Designing a Minibinder for Pyridoxamine 5'-Phosphate Oxidase

How do you grip a protein surface that offers only small hydrophobic side chains, interspersed with charges? That is the problem at this site on pyridoxamine 5'-phosphate oxidase from Streptomycetaceae, where a short helix and its flanking loops require a binder to cover nonpolar atoms while accommodating polar ones. Structures and outcomes here are all computed, so statements about binding reflect modelled interface quality, untested by experiment.

Here is the target: MVRSDTPDGDVPDVWPADSRGAEDCTREQSLELLRQTVIGRLIHTDDAMPAVTPSCFTLDSLGEVVVPVPATWRADLMDGEVVGFQTDRFDEQTLQGWTVLIVGRSRLVTDPVKIAGLRHRGPLHWGHRPTSGYLSIHPELVTGQRFGS

And here is the starting binder, 93 residues long: NNLSESEEAAEELLELAEELAEYEDDPEAKEELVKAMVYILVKYYKFNEEESKELKSEMKEEFEELKKNGATVDDAFDIVENVLAKILEKRAQ

Co-folded model of the target and the binder:
């Protein structure tokens, strides 16, 4: 039974030894956690191999995860690919925190007005600015977990 | 249109919006910048004559309403997005 949209804040601190300290988040709770961060990990395929790439991101008004495409990438090869995007926040002392994973199909952002707006207000590319474009990821599957709380 | 064309149009639109935000009390310069933005949008979206007239009229009207404090880049894109949404919604019908 999923609890209300309010976070369940007073769970006893039994973690990580019994794994029963983890609690599933609803889709809405997970998306709200995602809004609290600006860096995550794009999980994708690079030359038939699994790859994880750190990336800044933004969550737009339509609920899409938007990430910058580095100039060195073959952005056309990523259009239409099923990818993951993961972010988390943990307190290193208490090991309390949360993780969110989004899985969905990526699309190149091709609308020039949207590209111009993204170049103005973010997200940033790690290390270099500007980027060569943006991928938009629809959150088809969303999973989130809270730990130790 | 391919990603290269989209990126080139985006760069031009952003530069025009940035220039428009720099002008404070020069309505003639603002008008020319808005005309340039309209030109880029008509070319990219391939608007027909009716759509182009509507875009030109709506853009001019909306940007004139931003006279008091000058338009920010965000203000400019809010206007462009709203006007485009209206025109493209009609195209979908």
């Amino acid at each position: 039974m999923v609890r209300s949209d309010t976070p369940d804040g007073d769970v006893p601190d039994v973690w990580p030894a019994d794994s029963r300290g983890a609690e599933d988040c609803t889709r809405e709770q997970s998306l709200e956690l995602l809004r609290q961060t600006v860096i995550g990990r794009l999980i994708h395929t690079d030359d038939a191999m699994p790859a994880v790439t750190p990336s800044c991101f933004t969550l737009d008004s339509l609920g899409e995860v938007v990430v910058p495409v580095p100039a060195t990438w073959r952005a056309d090869l990523m259009d239409g690919e099923v990818v993951g995007f993961q972010t988390d926040r943990f307190d290193e002392q208490t090991l309390q925190g949360w993780t969110v994973l989004i899985v969905g199909r990526s699309r190149l952002v091709t609308d020039p007005v949207k590209i111009a707006g993204l170049r103005h207000r973010g997200p940033l590319h790690w290390g270099h600015r500007p980027t060569s474009g943006y991928l938009s990821i629809h959150p088809e599957l969303v999973t989130g977990q809270r730990f130790g709380s | 249109n391919n990603l290269s064309e989209s990126e080139e149009a985006a760069e031009e639109l952003l530069e025009l919006a940035e220039e428009l935000a720099e002008y404070e009390d020069d309505p003639e310069a603002k008008e020319e910048l808005v005309k340039a933005m309209v030109y880029i949008l008509v070319k990219y979206y391939k608007f027909n004559e009716e759509e182009s007239k509507e875009l030109k009229s709506e853009m001019k009207e909306e940007f004139e309403e931003l006279k008091k404090n000058g338009a920010t880049v965000d203000d400019a894109f809010d206007i462009v997005e709203n006007v485009l949404a209206k025109i493209l919604e009609k195209r979908a019908q």

The target helix presents P112, V113, I115, A116, G117, R119, H120 and R121, with T110 and D111 just before it. Binder helices 1, 2 and 4 face this site. We compare each variant with the best design so far, the template. Mutations are always in the binder, and the residues they touch are the target's.

1. We begin with S6A, in helix 1, where the serine hydrogen-bonds to the backbone of T110. Predicted affinity is essentially unchanged, and we keep the starting template. Alanine rests against T110 instead, which suggests that this hydrogen bond is dispensable.

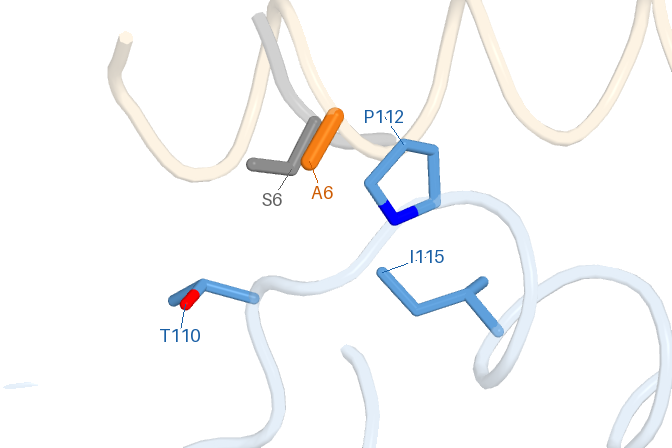
S6A beside T110, P112 and I115, with the old side chain gray, the new one orange and target residues blue. The close-ups each come from a single predicted structure, whose polar contacts are dashed; the text follows the consensus of the predictions, so the two can differ.

2. Next comes E7L+M37I+Y44F. In helix 1, E7 only grazes R119, S132 and G133. In helix 2, M37 has no lasting target contact, while Y44 lies against P112 and hydrogen-bonds to the T110 backbone. The variant is predicted to stabilize the complex and becomes the template. L7 packs against I115 and S132, I37 stays off the target, and F44 keeps only the proline contact. Elsewhere, binder D74 gains a hydrogen bond to H120, and binder D78 a salt bridge to R121. Leucine plausibly suits the nonpolar I115 better than glutamate does, but we cannot credit any single mutation.

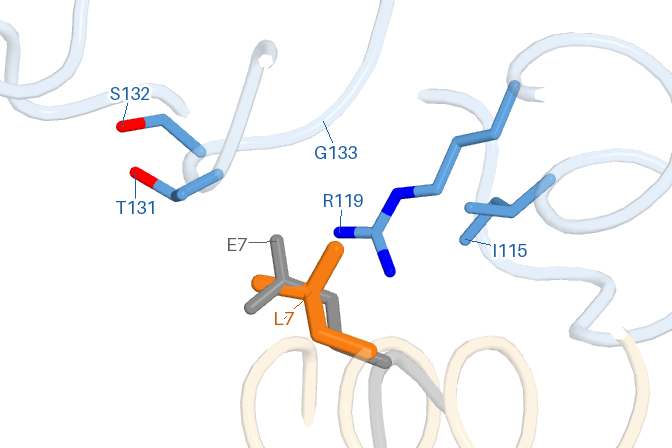
E7L among target residues I115, R119 and T131 to G133.

3. In S6N+Y45W+D78N, we replace the serine at T110, the helix 2 tyrosine that contacts and hydrogen-bonds to D111, and a helix 4 aspartate paired with R121. Predicted affinity decreases sharply. No reliable binding arrangement emerges, so we cannot read new contacts. Added bulk, the missing tyrosine hydroxyl or the lost charge could each contribute.

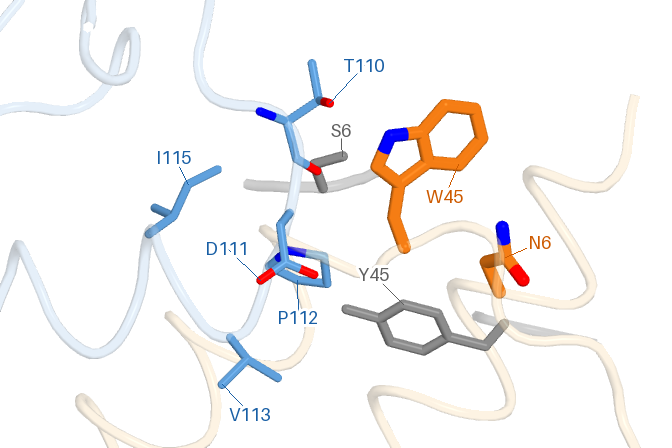
Y45W and S6N near target T110 to V113, overlaid on the template's pose.

4. L7P+A9L+A10V alters helix 1, where L7 meets I115 and S132, A9 touches P112, and A10 sits against P112, I115 and A116. This is predicted to destabilize the complex severely, and the binder's placement becomes uncertain. Proline may disrupt the helix, and larger replacements for the alanines may crowd the target.

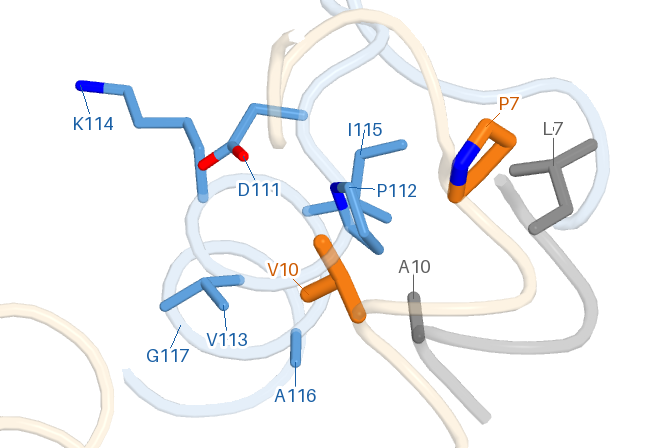
L7P and A10V along target D111 to G117, overlaid on the template's pose.

5. Now consider A10Y+F44M+D74N. A10 and F44 share P112, with A10 also touching I115 and A116, while D74 in helix 4 engages H120 and R121. The variant is far inferior by the score and has no dependable pose. Tyrosine may be too large for the alanine's space, though we also give up a ring and a negative charge.

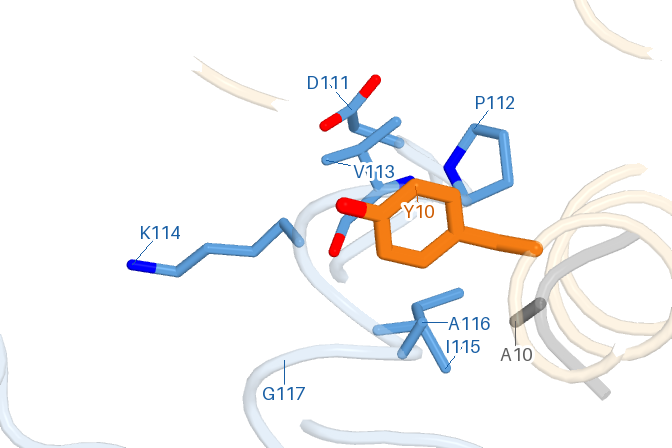
A10Y facing target D111 to G117, overlaid on the template's pose.

6. With Y45F+V73T+F77Y, we change the tyrosine bonded to D111 and two helix 4 residues: V73, against H120, and F77, against A116 and G117. The combination is predicted to weaken binding greatly. F45 loses the hydrogen bond and scarcely reaches D111, T73 still meets H120, and Y77 shifts to H120 as well. Removing a hydroxyl beside an aspartate and adding two at largely nonpolar contacts could both be costly.

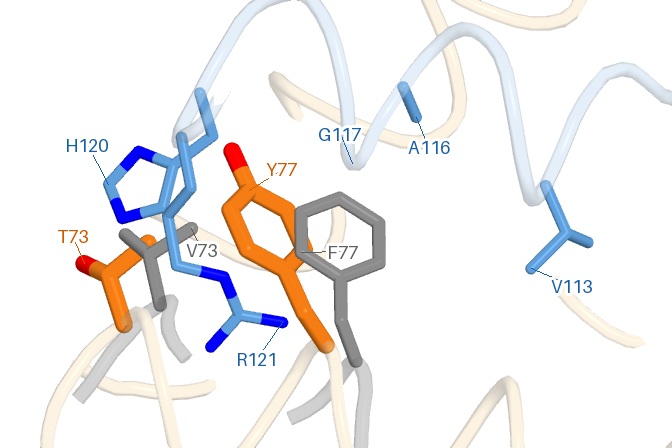
F77Y and V73T near target V113, A116, G117, H120 and R121.

7. L41Q is a single mutation in helix 2, at a leucine that only brushes V113. Predicted affinity falls steeply, and the model finds no convincing placement. So faint a contact does not explain this; perhaps leucine's shape and hydrophobicity support the binder's own packing.

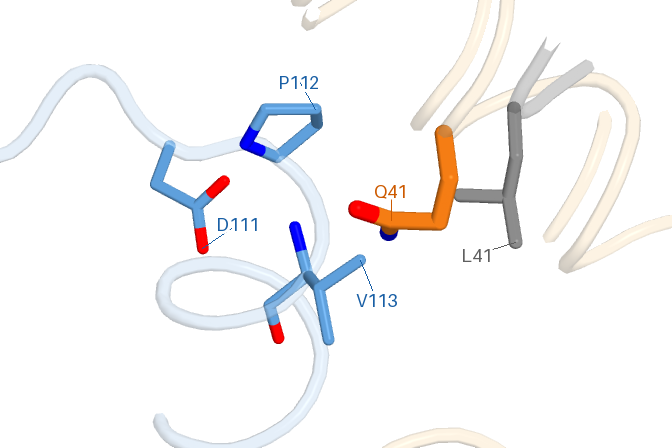
L41Q near target D111, P112 and V113, overlaid on the template's pose.

8. L41W+V73S+D74Y changes that leucine near V113, the valine on H120, and the aspartate bonded to H120 and R121. By the score it is greatly inferior, with no trustworthy pose. Tryptophan may not fit the leucine's space, serine offers less nonpolar surface, and tyrosine cannot form the salt bridge.

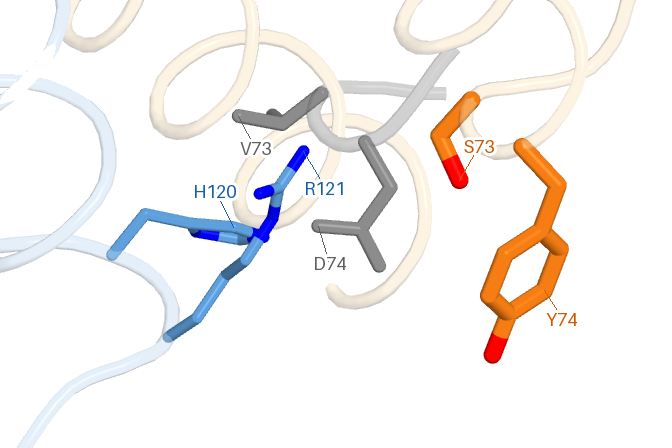
D74Y and V73S beside target H120 and R121, overlaid on the template's pose.

9. L41F+V73L+D74G revisits those same residues facing V113, H120 and R121. We get a large decrease in predicted affinity. F41 does pack against V113, and L73 against H120, but G74 hardly reaches H120 and makes neither polar bond. A salt bridge from binder E11 to R119 also disappears. The lost bonds may outweigh the added packing, although glycine could also loosen helix 4, and phenylalanine could disturb the fold.

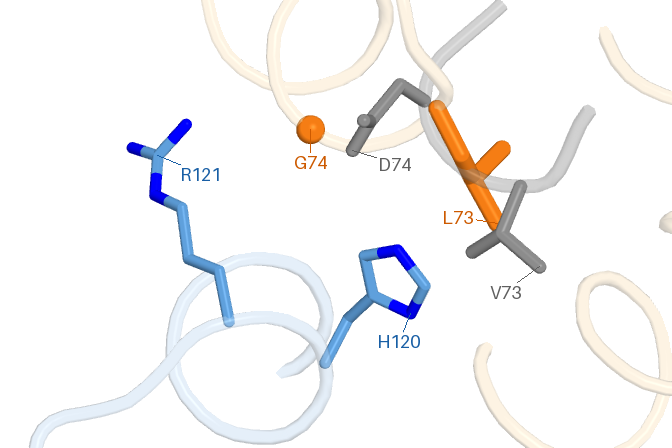
D74G and V73L beside target H120 and R121.

10. Y45N changes only the tyrosine that lies against D111 and hydrogen-bonds to it. The mutation is predicted to destabilize the complex markedly, leaving the pose unresolved. Asparagine can donate hydrogen bonds too, but it probably lacks tyrosine's reach and packing surface.

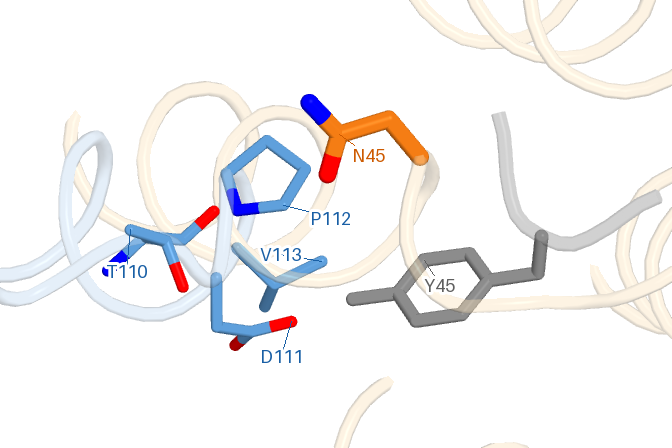
Y45N near target T110 to V113, overlaid on the template's pose.

11. In S6R+F44A+D74H, the original residues contact T110, P112, and the H120 and R121 pair, respectively. Predicted affinity drops a long way, and no credible arrangement appears. Arginine may crowd T110, alanine probably leaves P112 less covered, and histidine lacks the negative charge to complement R121. We cannot separate these effects.

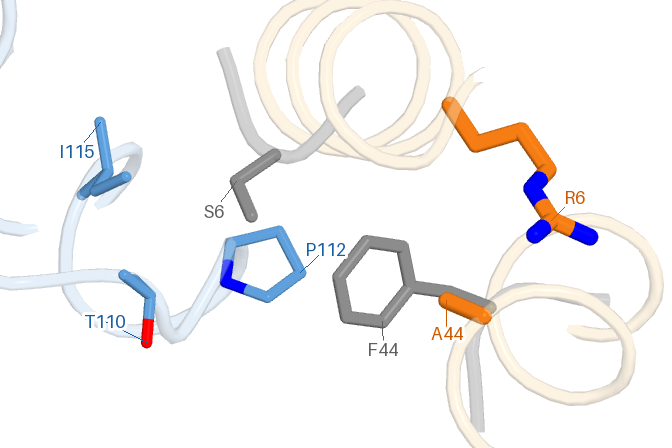
S6R and F44A near target T110, P112 and I115, overlaid on the template's pose.

12. Y45R returns to the tyrosine whose hydroxyl bonds to D111. It is predicted to weaken binding substantially. Yet R45 does form a salt bridge with D111, so an opposite charge is not enough in this model. Taken with the other replacements here, this suggests that the site prefers tyrosine's particular combination of ring shape and hydroxyl position.

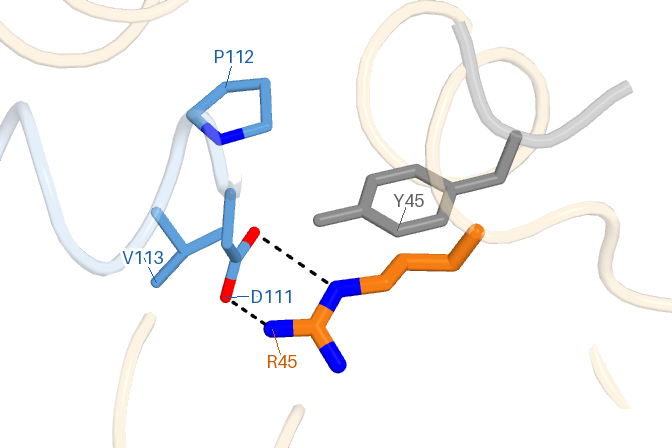
Y45R beside target D111, P112 and V113.

13. I40V removes one methyl group from a helix 2 residue with no persistent target contact. The variant is superior by the score, and we adopt it as the template. V40 makes no lasting contact either, so the contacts do not explain the gain. The smaller side chain may let the binder's helices settle differently.

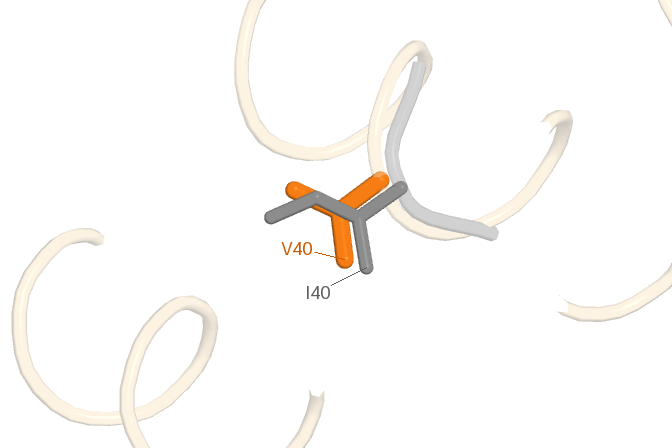
I40V, with no target residue close enough to be drawn.

14. A10G removes the methyl group that sits against P112, I115 and A116. Predicted affinity holds about level, and the template stays. Glycine only skims those residues. Binder L14 now packs against A116, while binder L7 loses a backbone hydrogen bond to R119 that it makes in the template. Position 10 may need smallness more than the methyl group itself.

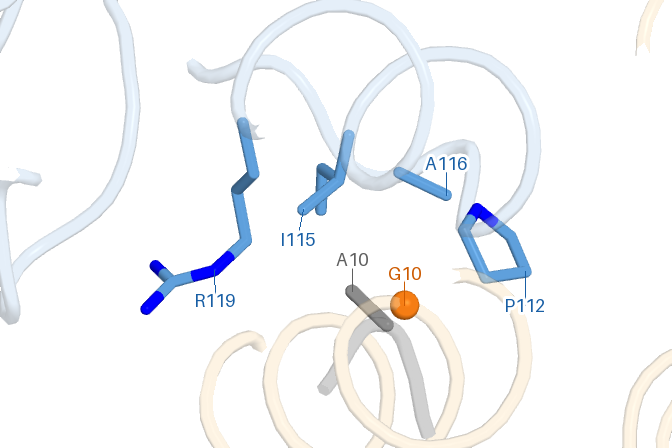
A10G facing target P112, I115, A116 and R119.

15. In L7M+L14I+V80H, we replace the leucine that contacts I115 and S132 and bonds to R119, a helix 1 leucine that grazes A116, R119, H120 and R129, and a helix 4 valine on V113. Predicted affinity decreases, so we retain the template. M7 has only glancing contacts, I14 packs against A116 and R119, and H80 still meets V113. Binder S6 and V40 pick up P112, and binder I37 picks up V113, while binder L13 and Y45 lose their packing against P112. Looser contact at I115, or a polar ring against V113, may account for the decline.

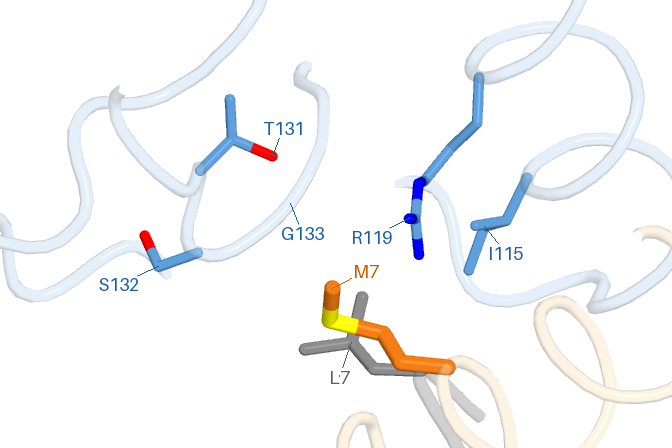
L7M among target residues I115, R119 and T131 to G133.

The best design overall is variant 13, which carries E7L+M37I+I40V+Y44F. It is far superior to the start by the score, and its interface is predicted with confidence.

Its sequence is: NNLSESLEAAEELLELAEELAEYEDDPEAKEELVKAIVYVLVKFYKFNEEESKELKSEMKEEFEELKKNGATVDDAFDIVENVLAKILEKRAQ

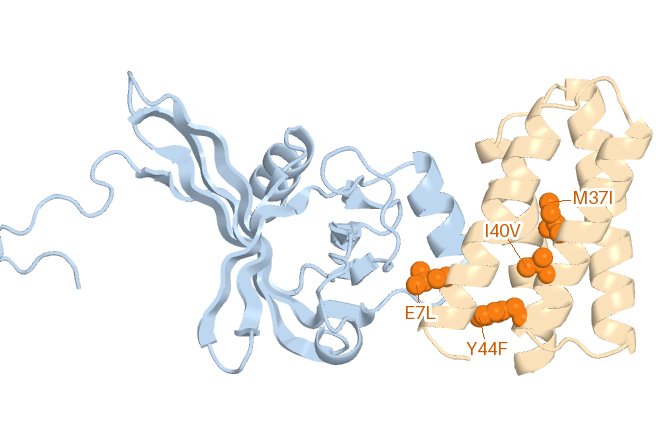
The final complex, with the target pale blue, the binder pale orange and side chains that differ from the start as orange spheres.

So what does this target want? The predictions favor nonpolar cover for its helix: binder A9, A10, L13 and F44 around P112, L7 against I115, F77 over A116 and G117, V73 on H120, and V80 and L84 on V113. They favor tyrosine at 45 to meet D111, and designs that keep the acidic D74 and D78 opposite R121, although these aspartates are changed only in combinations. Binder E18 adds a salt bridge to R129.

Small residues appear to suit positions 6 and 10, and the hydrogen bonds to the T110 backbone seem optional. Behind the interface, the predictions favor valine at 40 and retaining leucine at 41. They argue most directly against swapping Y45 for asparagine or arginine, or L41 for glutamine. More tentatively, they warn against proline in helix 1, bulk at position 10, and giving up the negative charges that face R121.